# Designing a minibinder against a DUF1858 protein

The target was a DUF1858 domain-containing protein from Candidatus Beckwithbacteria.

Target sequence: MAKAKTAIKIGRKMNLAELVTVYPELVNVLMEDYGLHCVSCFAAGFDTLEEGAKIHGYDDKDIEKMVKRLNSLVK

Starting binder sequence: SPSPKEIRETVIYITQSIDSTILKARYYLNKGDADLERIIEMIEFTIRESREFAKDGGVPQSEEAQIIVARAIARLEILLKKVKKLAQ

Predicted complex (target, then binder):
Amino acid sequence: MAKAKTAIKIGRKMNLAELVTVYPELVNVLMEDYGLHCVSCFAAGFDTLEEGAKIHGYDDKDIEKMVKRLNSLVK
Amino acid sequence: SPSPKEIRETVIYITQSIDSTILKARYYLNKGDADLERIIEMIEFTIRESREFAKDGGVPQSEEAQIIVARAIARLEILLKKVKKLAQ
């Protein structure tokens, strides 16, 4: 929809609850492709994207690739 | 009123959220300089939201759902007590 014109850049320090509030279309990608089921939980607002990913075993290189891909999906 | 399917979905969301909070709390507690106050805040928030969501989602209409949710909350309450003791 028209939100892409003023797209907020996704960063590894972005709050998870904020991320999925701004980009609800990313919920399925985060859950199904990356296994980050915490994005659809009460405490999502207590983690950044990086923290959520690290809890699920992703390293810094994985997180960098994830952030690049997520940004490409919302542009 | 919520259907049996909607009640089951509510229970799943609650239990997944509680499991996620437990995993998160354990992760942060093991990092060496844990922010105990934030961990307590997160656990308490999850308990409060779980109770509200259960009420709104029809859990009181199902004895089975009530038992599942109560057991899940109890696990989180046990962890909360441990973390509060560490913070003393």
């Amino acid at each position: 929809m028209a939100k892409a014109k003023t797209a907020i850049k996704i960063g590894r320090k972005m709050n998870l609850a904020e991320l999925v509030t701004v980009y609800p279309e990313l919920v399925n990608v985060l859950m199904e492709d990356y296994g980050l089921h915490c994005v659809s939980c009460f405490a999502a607002g207590f983690d950044t994207l990086e923290e959520g990913a690290k809890i699920h075993g992703y390293d810094d290189k994985d997180i960098e690739k994830m952030v690049k891909r997520l940004n490409s999906l919302v542009k | 009123s919520p259907s049996p399917k909607e009640i089951r979905e509510t229970v799943i969301y609650i239990t997944q959220s509680i499991d996620s909070t437990i995993l998160k709390a354990r992760y942060y507690l093991n990092k060496g300089d844990a922010d105990l106050e934030r961990i307590i805040e997160m656990i308490e928030f999850t308990i409060r939201e779980s109770r509200e969501f259960a009420k709104d989602g029809g859990v009181p209409q199902s004895e089975e759902a009530q038992i599942i949710v109560a057991r899940a909350i109890a696990r989180l309450e046990i962890l909360l007590k441990k973390v509060k003791k560490l913070a003393q």

Every structure and every effect on binding described here came from computation, not from experiment.

## Around target Phe42

The first round made the replacement F53L in helix 2 of the binder, where Phe53 rested against Phe42 in a loop of the target. This was predicted to impair binding. Leu53 still reached the target ring, but binder Ile14 lost touch with it, Ser20 left target Cys41, and Tyr28 left target Ile55. The smaller side chain may have supported Phe42 less well and let the helices shift. The starting sequence remained the working design.

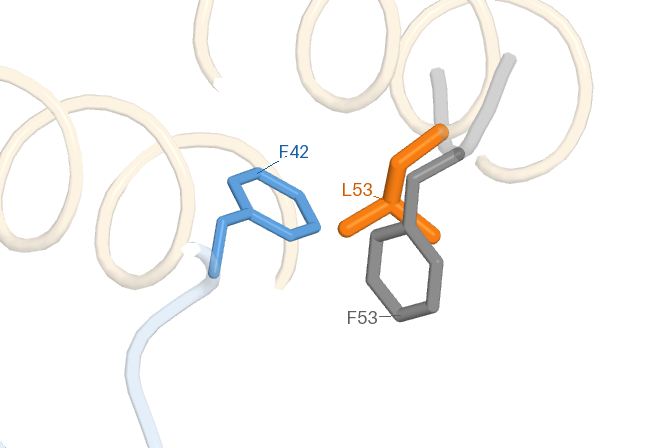
F53L beside target Phe42, with the old side chain in gray, the new one in orange and the target in blue. Throughout, dashed lines are the polar contacts of just the one model drawn; the description keeps to bonds found in a majority of the models.

Round 2 combined I14F and L23I in helix 1, where Ile14 lay against target Phe42 and Leu23 against target Ile55. The pair was predicted to impair binding severely, and was dropped. No reliable bound arrangement emerged, so there were no new contacts to inspect. A ring at position 14 might have crowded Phe42, or isoleucine, which branches close to the backbone, might have fitted poorly at position 23. The two effects could not be separated.

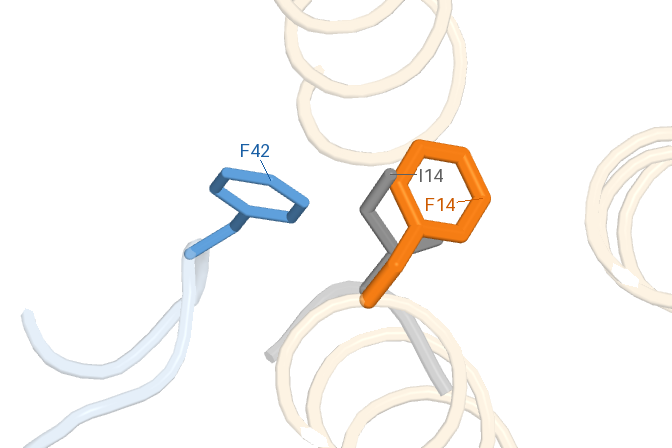
I14F and target Phe42.

In round 3, S50A removed the hydroxyl from a helix 2 serine that only grazed target Phe42. Predicted binding stayed about the same. Ala50 was just as marginal, while binder Tyr28 picked up target Glu51 and Tyr13 lost target Cys41. The hydroxyl apparently contributed little, and the working design kept its serine.

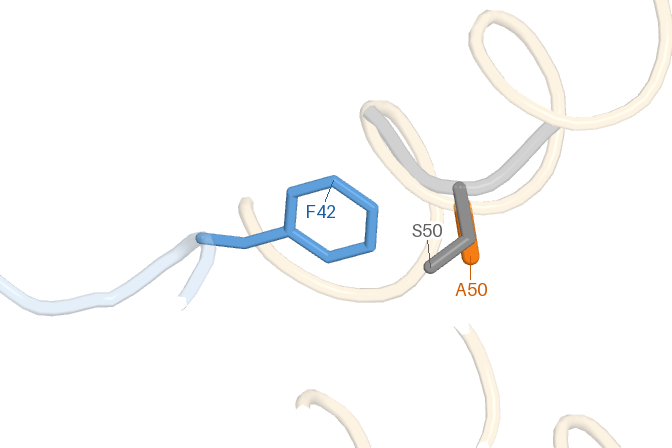
S50A near target Phe42.

## The centre and edges of the interface

Round 4 paired K24M with M42D. Lys24, in helix 1, formed a salt bridge with target Asp47, donated a hydrogen bond to the backbone of target Ala43, and lay against Asp47 and Ile55. Met42, in helix 2, covered target Ala43 and Phe46. Together the replacements were predicted to impair binding greatly, and the variant could not be placed on the target with confidence. Either was a plausible cause: methionine cannot supply lysine's charge or hydrogen bond, and aspartate would bring a charge to a nonpolar patch. Neither was kept.

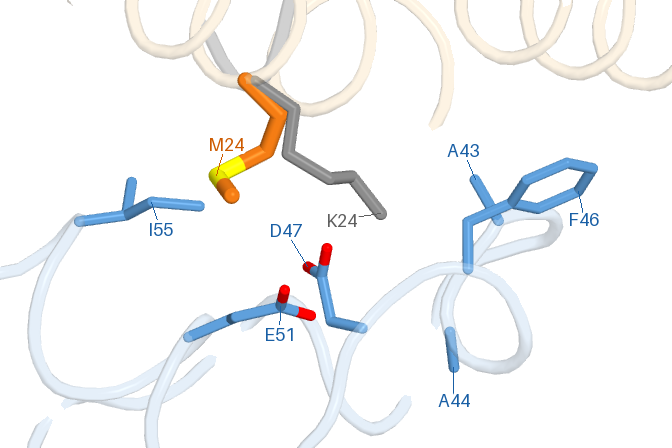
K24M overlaid on the earlier design's pose, with target Ala43, Ala44, Phe46, Asp47, Glu51 and Ile55.

Round 5 tested S20D, at a helix 1 serine that touched target Cys41. The replacement was predicted to improve binding. Asp20 met both Cys41 and Cys38 of the target, so its slightly longer side chain probably filled this site better. Elsewhere, binder Tyr28 traded target Ile55 for Glu51, Tyr13 lost Cys41, and Ile14 lost Phe42. S20D entered the working design.

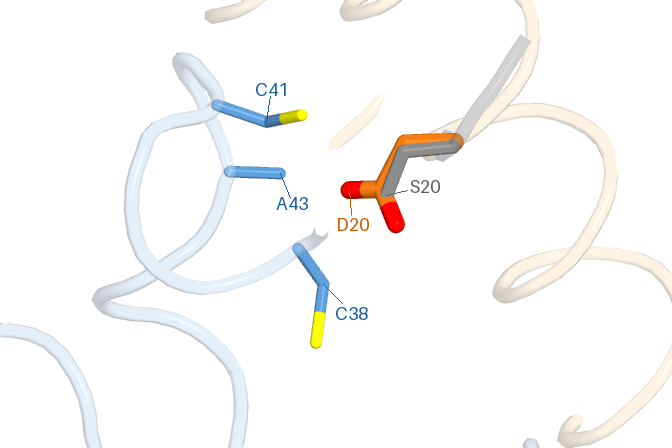
S20D with target Cys38, Cys41 and Ala43.

Y13F and E49K came together in round 6. Tyr13, in helix 1, hydrogen-bonded to the backbone of target Ser40 and leaned on Ser40 and Phe42, while Glu49, in helix 2, also bordered Phe42. Little change in binding was predicted. Phe13 kept the packing without the hydrogen bond, and Lys49 still met Phe42. Unless the two replacements offset each other, neither the tyrosine hydroxyl nor the negative charge mattered much. The working design was left alone.

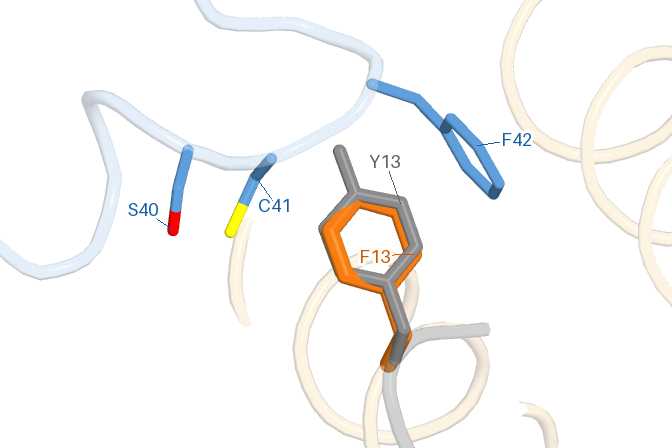
Y13F with target Ser40, Cys41 and Phe42.

Round 7 introduced L23Q, at the leucine facing target Ile55, and E49D, at the glutamate beside target Phe42. The computation predicted that they would impair binding sharply, and it gave no dependable model of the complex. Glutamine may have been too polar a partner for Ile55, and aspartate may have been too short to cover Phe42. Both were discarded without showing which was responsible.

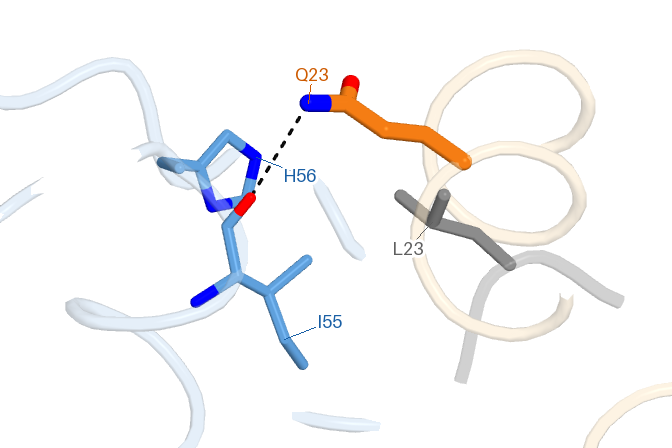
L23Q with target Ile55 and His56.

Round 8 changed two residues that had no consistent contact with the target, through A25S in helix 1 and E64K in helix 3. The predicted effect on binding was negligible. Neither new side chain engaged the target, which probably explained why even a charge reversal passed unnoticed. The pair was not carried forward.

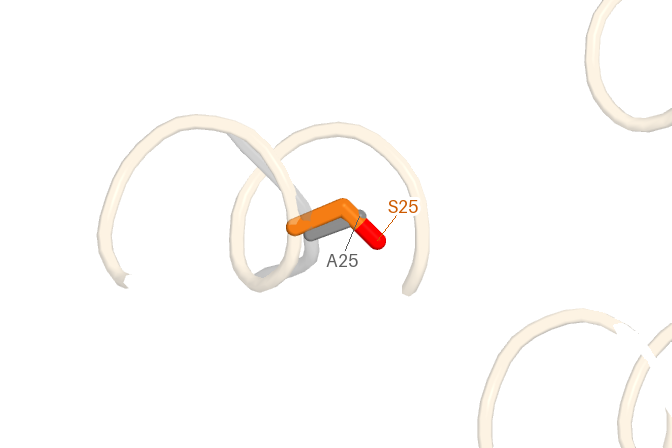
A25S, with no target residue close enough to be drawn.

In round 9, E49K was made alone, reversing the charge of the binder residue that flanked target Phe42. Binding was predicted to be essentially unchanged, and Glu49 stayed. Lys49 again lay against the ring. Glutamate and lysine both have a stretch of methylene groups before the charged tip, and this stretch was probably what Phe42 used. The result also suggested that Y13F had been close to neutral in round 6.

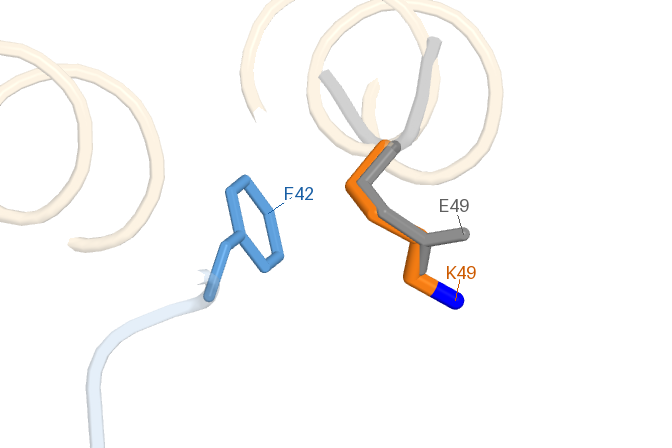
E49K beside target Phe42.

Round 10 applied D20G, removing the side chain that touched target Cys38 and Cys41. This was predicted to impair binding. Gly20 made no lasting contact with the target, so the likely cost was an unfilled site beside the cysteines. Glycine also tends to destabilize a helix. The working design retained Asp20.

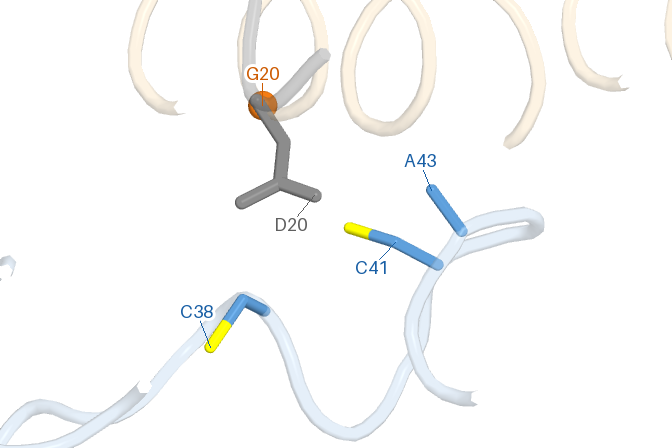
D20G with target Cys38, Cys41 and Ala43.

## The side facing target Asp47

Round 11 replaced two tyrosines of helix 1, through Y13H and Y28K. Tyr13 contacted target Ser40 and Phe42, with a hydrogen bond to the Ser40 backbone. Tyr28 hydrogen-bonded to target Asp47 and Glu51 and rested on the latter. The combination was predicted to improve binding, and both replacements joined the working design.

His13 touched only Phe42, binder Ile14 regained its contact with that ring, and Lys28 formed a salt bridge with Asp47. A positive charge was a natural match for this acidic part of the target. Neither replacement was tested alone, however, so the gain belonged to the pair.

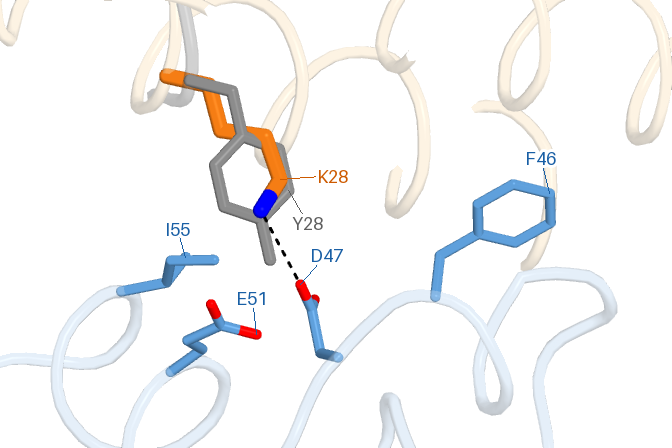
Y28K with target Phe46, Asp47, Glu51 and Ile55.

Round 12 brought K28V, at the lysine paired with target Asp47, and E49H, at the glutamate bordering target Phe42. They were predicted to impair binding by a wide margin. Val28 had no stable contact with the target, His49 still touched Phe42, and binder Tyr27 lost a contact with target Lys54. The missing salt bridge was the most visible explanation, especially as valine could not offer tyrosine's hydrogen bonds either, but a poor fit of His49 could not be excluded. Both were set aside.

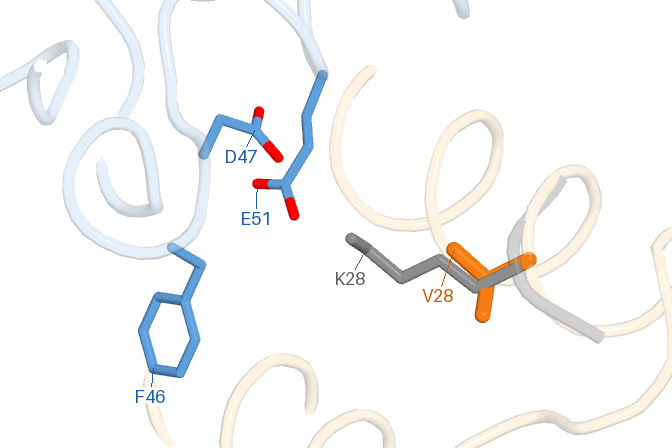
K28V with target Phe46, Asp47 and Glu51.

Y27F and F45D made up round 13. Tyr27, in helix 1, lay across target Lys54 and Ile55, and Phe45, in helix 2, contacted both Phe42 and Phe46 of the target. The prediction was that binding would be heavily impaired, and no trustworthy placement of the binder was found. Exchanging a ring for a short, charged side chain between two phenylalanines seemed more disruptive than removing a hydroxyl, although the round did not isolate either change. The working design kept both original residues.

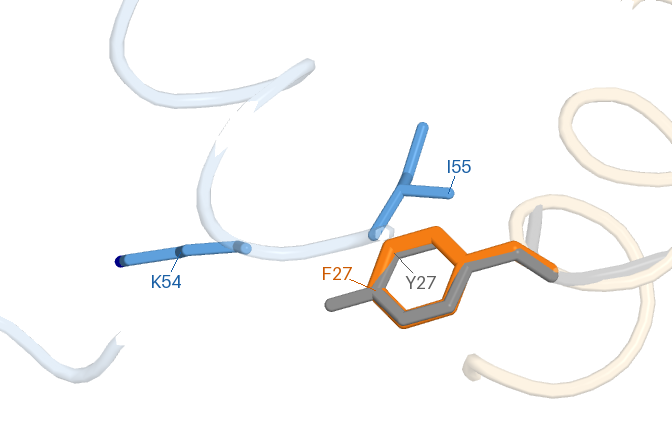
Y27F overlaid on the earlier design's pose, with target Lys54 and Ile55.

Round 14 made the single replacement K24Y, at the lysine that bonded to target Asp47 and the Ala43 backbone and lay alongside Ile55. It was predicted to impair binding severely. Tyr24 touched target Cys38, Asp47, Gly52 and Ile55, and binder Lys28 gained a salt bridge with target Glu51, but the salt bridge and hydrogen bond of position 24 were gone. Broader packing apparently could not make up for them. This agreed with round 4, in which methionine had also removed the charged amino group. Lys24 stayed.

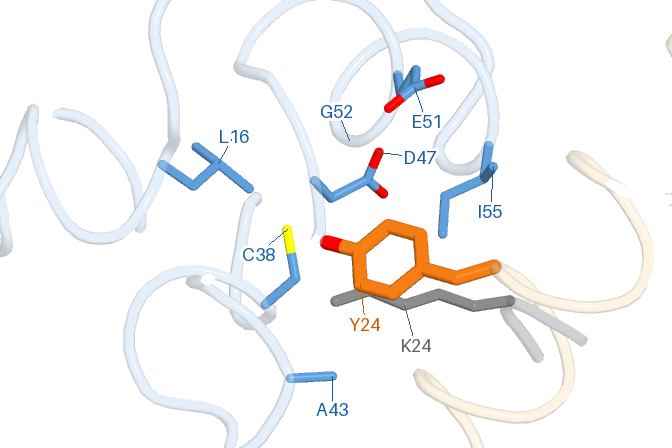
K24Y with target Leu16, Cys38, Ala43, Asp47, Glu51, Gly52 and Ile55.

## The nonpolar patches and the cysteines

Round 15 exchanged two helix 2 rings for smaller, branched side chains, through F45V and F53I. Phe45 spanned target Phe42 and Phe46, and Phe53 adjoined Phe42. The pair was predicted to impair binding and was not adopted. Val45 reached only Phe46, while Ile53 still met Phe42. Binder His13 gained a hydrogen bond to the backbone of target Ser40, and Tyr27 lost target Lys54. As in round 1, thinner coverage of Phe42 was a likely cause, though each replacement's share was unknown.

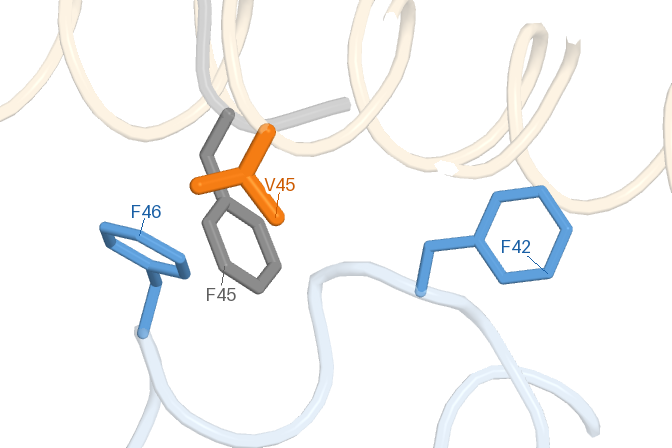
F45V with target Phe42 and Phe46.

In round 16, L23F put a ring in place of the helix 1 leucine that faced target Ile55. This was predicted to improve binding, and Phe23 became part of the working design. It had the same partner, Ile55, and binder Tyr27 lost target Lys54, so the pattern of contacts did not explain the gain. A broader nonpolar face may have covered Ile55 more fully. That reading was consistent with the poor predictions for the pairs containing isoleucine or glutamine here.

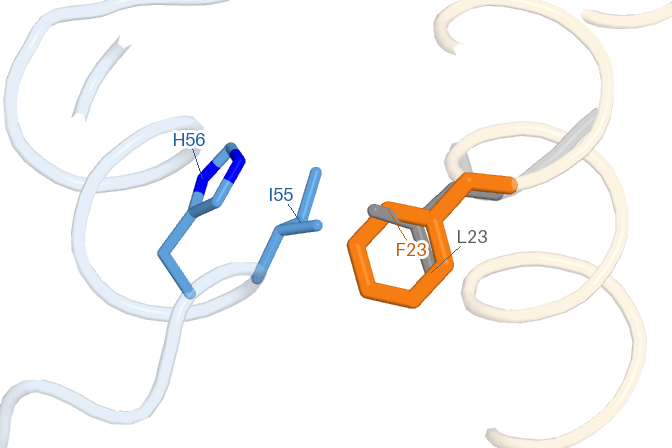
L23F with target Ile55 and His56.

Round 17 tried D20H at the aspartate lying against target Cys38 and Cys41. The replacement was predicted to impair binding, so Asp20 remained. His20 touched the same cysteines, which left the loss without a clear explanation in the contacts. Since aspartate also outperformed serine and glycine, the site may have preferred its intermediate size, its negative charge or both.

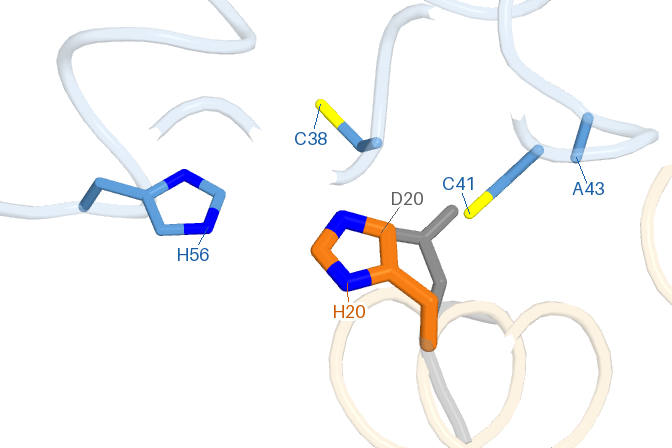
D20H with target Cys38, Cys41, Ala43 and His56.

Round 18 made M42V in helix 2, where the methionine covered target Ala43 and Phe46. It was predicted to impair binding drastically, with no credible bound structure, and was not kept. Valine is nonpolar too, but it is shorter and less comfortable in a helix. Together with the aspartate variant of round 4, this suggested that the position needed methionine's reach and flexibility as well as its hydrophobicity.

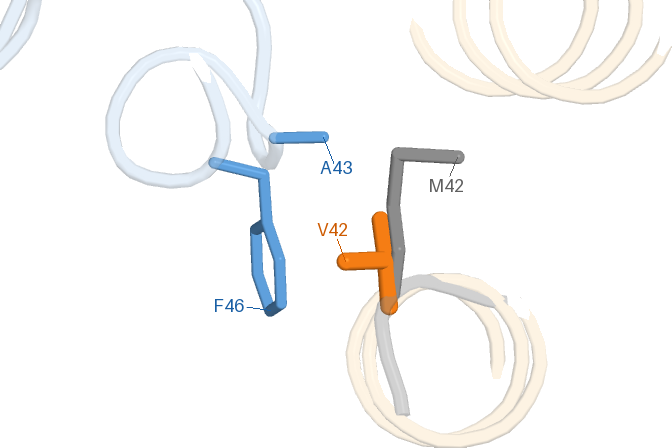
M42V overlaid on the earlier design's pose, with target Ala43 and Phe46.

## What this target wants from a binder

The best design was the working design from round 16, carrying Y13H, S20D, L23F and Y28K. It was predicted to bind far better than the starting design, and its interface was modelled with confidence.

Final binder sequence: SPSPKEIRETVIHITQSIDDTIFKARYKLNKGDADLERIIEMIEFTIRESREFAKDGGVPQSEEAQIIVARAIARLEILLKKVKKLAQ

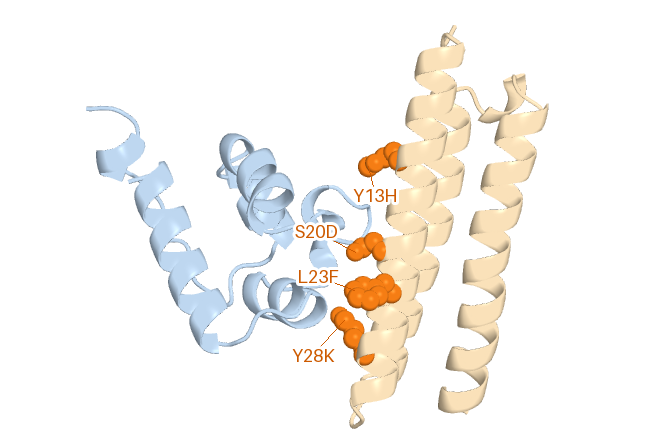
The final complex, with the target in pale blue, the binder in pale orange and the side chains that differ from the start as orange spheres.

The predictions favored generous nonpolar cover for target Phe42 and Phe46. Binder Phe45 spanned both, Phe53 met Phe42, and the long, flexible Met42 covered Phe46 and Ala43. His13, Ile14 and Glu49 lined Phe42, with position 49 accepting lysine equally well. Binder Ser17, hydrogen-bonded to the Phe42 backbone, and Arg38 and Glu41, lying against Phe46, were never varied.

Along helix 1, the predictions favored aspartate at position 20 beside target Cys38 and Cys41, and phenylalanine at position 23, which joined Tyr27 against target Ile55. Target Asp47 was best served by positive charge: from Lys24, which also bonded to the Ala43 backbone, and probably from Lys28, whose benefit was seen only alongside His13.

The predictions argued against shortening binder residues 42, 45 or 53, giving up Lys24 for more packing, or putting glycine or histidine at position 20. On the less certain evidence of paired replacements, they also discouraged polar or charged side chains in the nonpolar sites at positions 23, 42 and 45, and valine at position 28.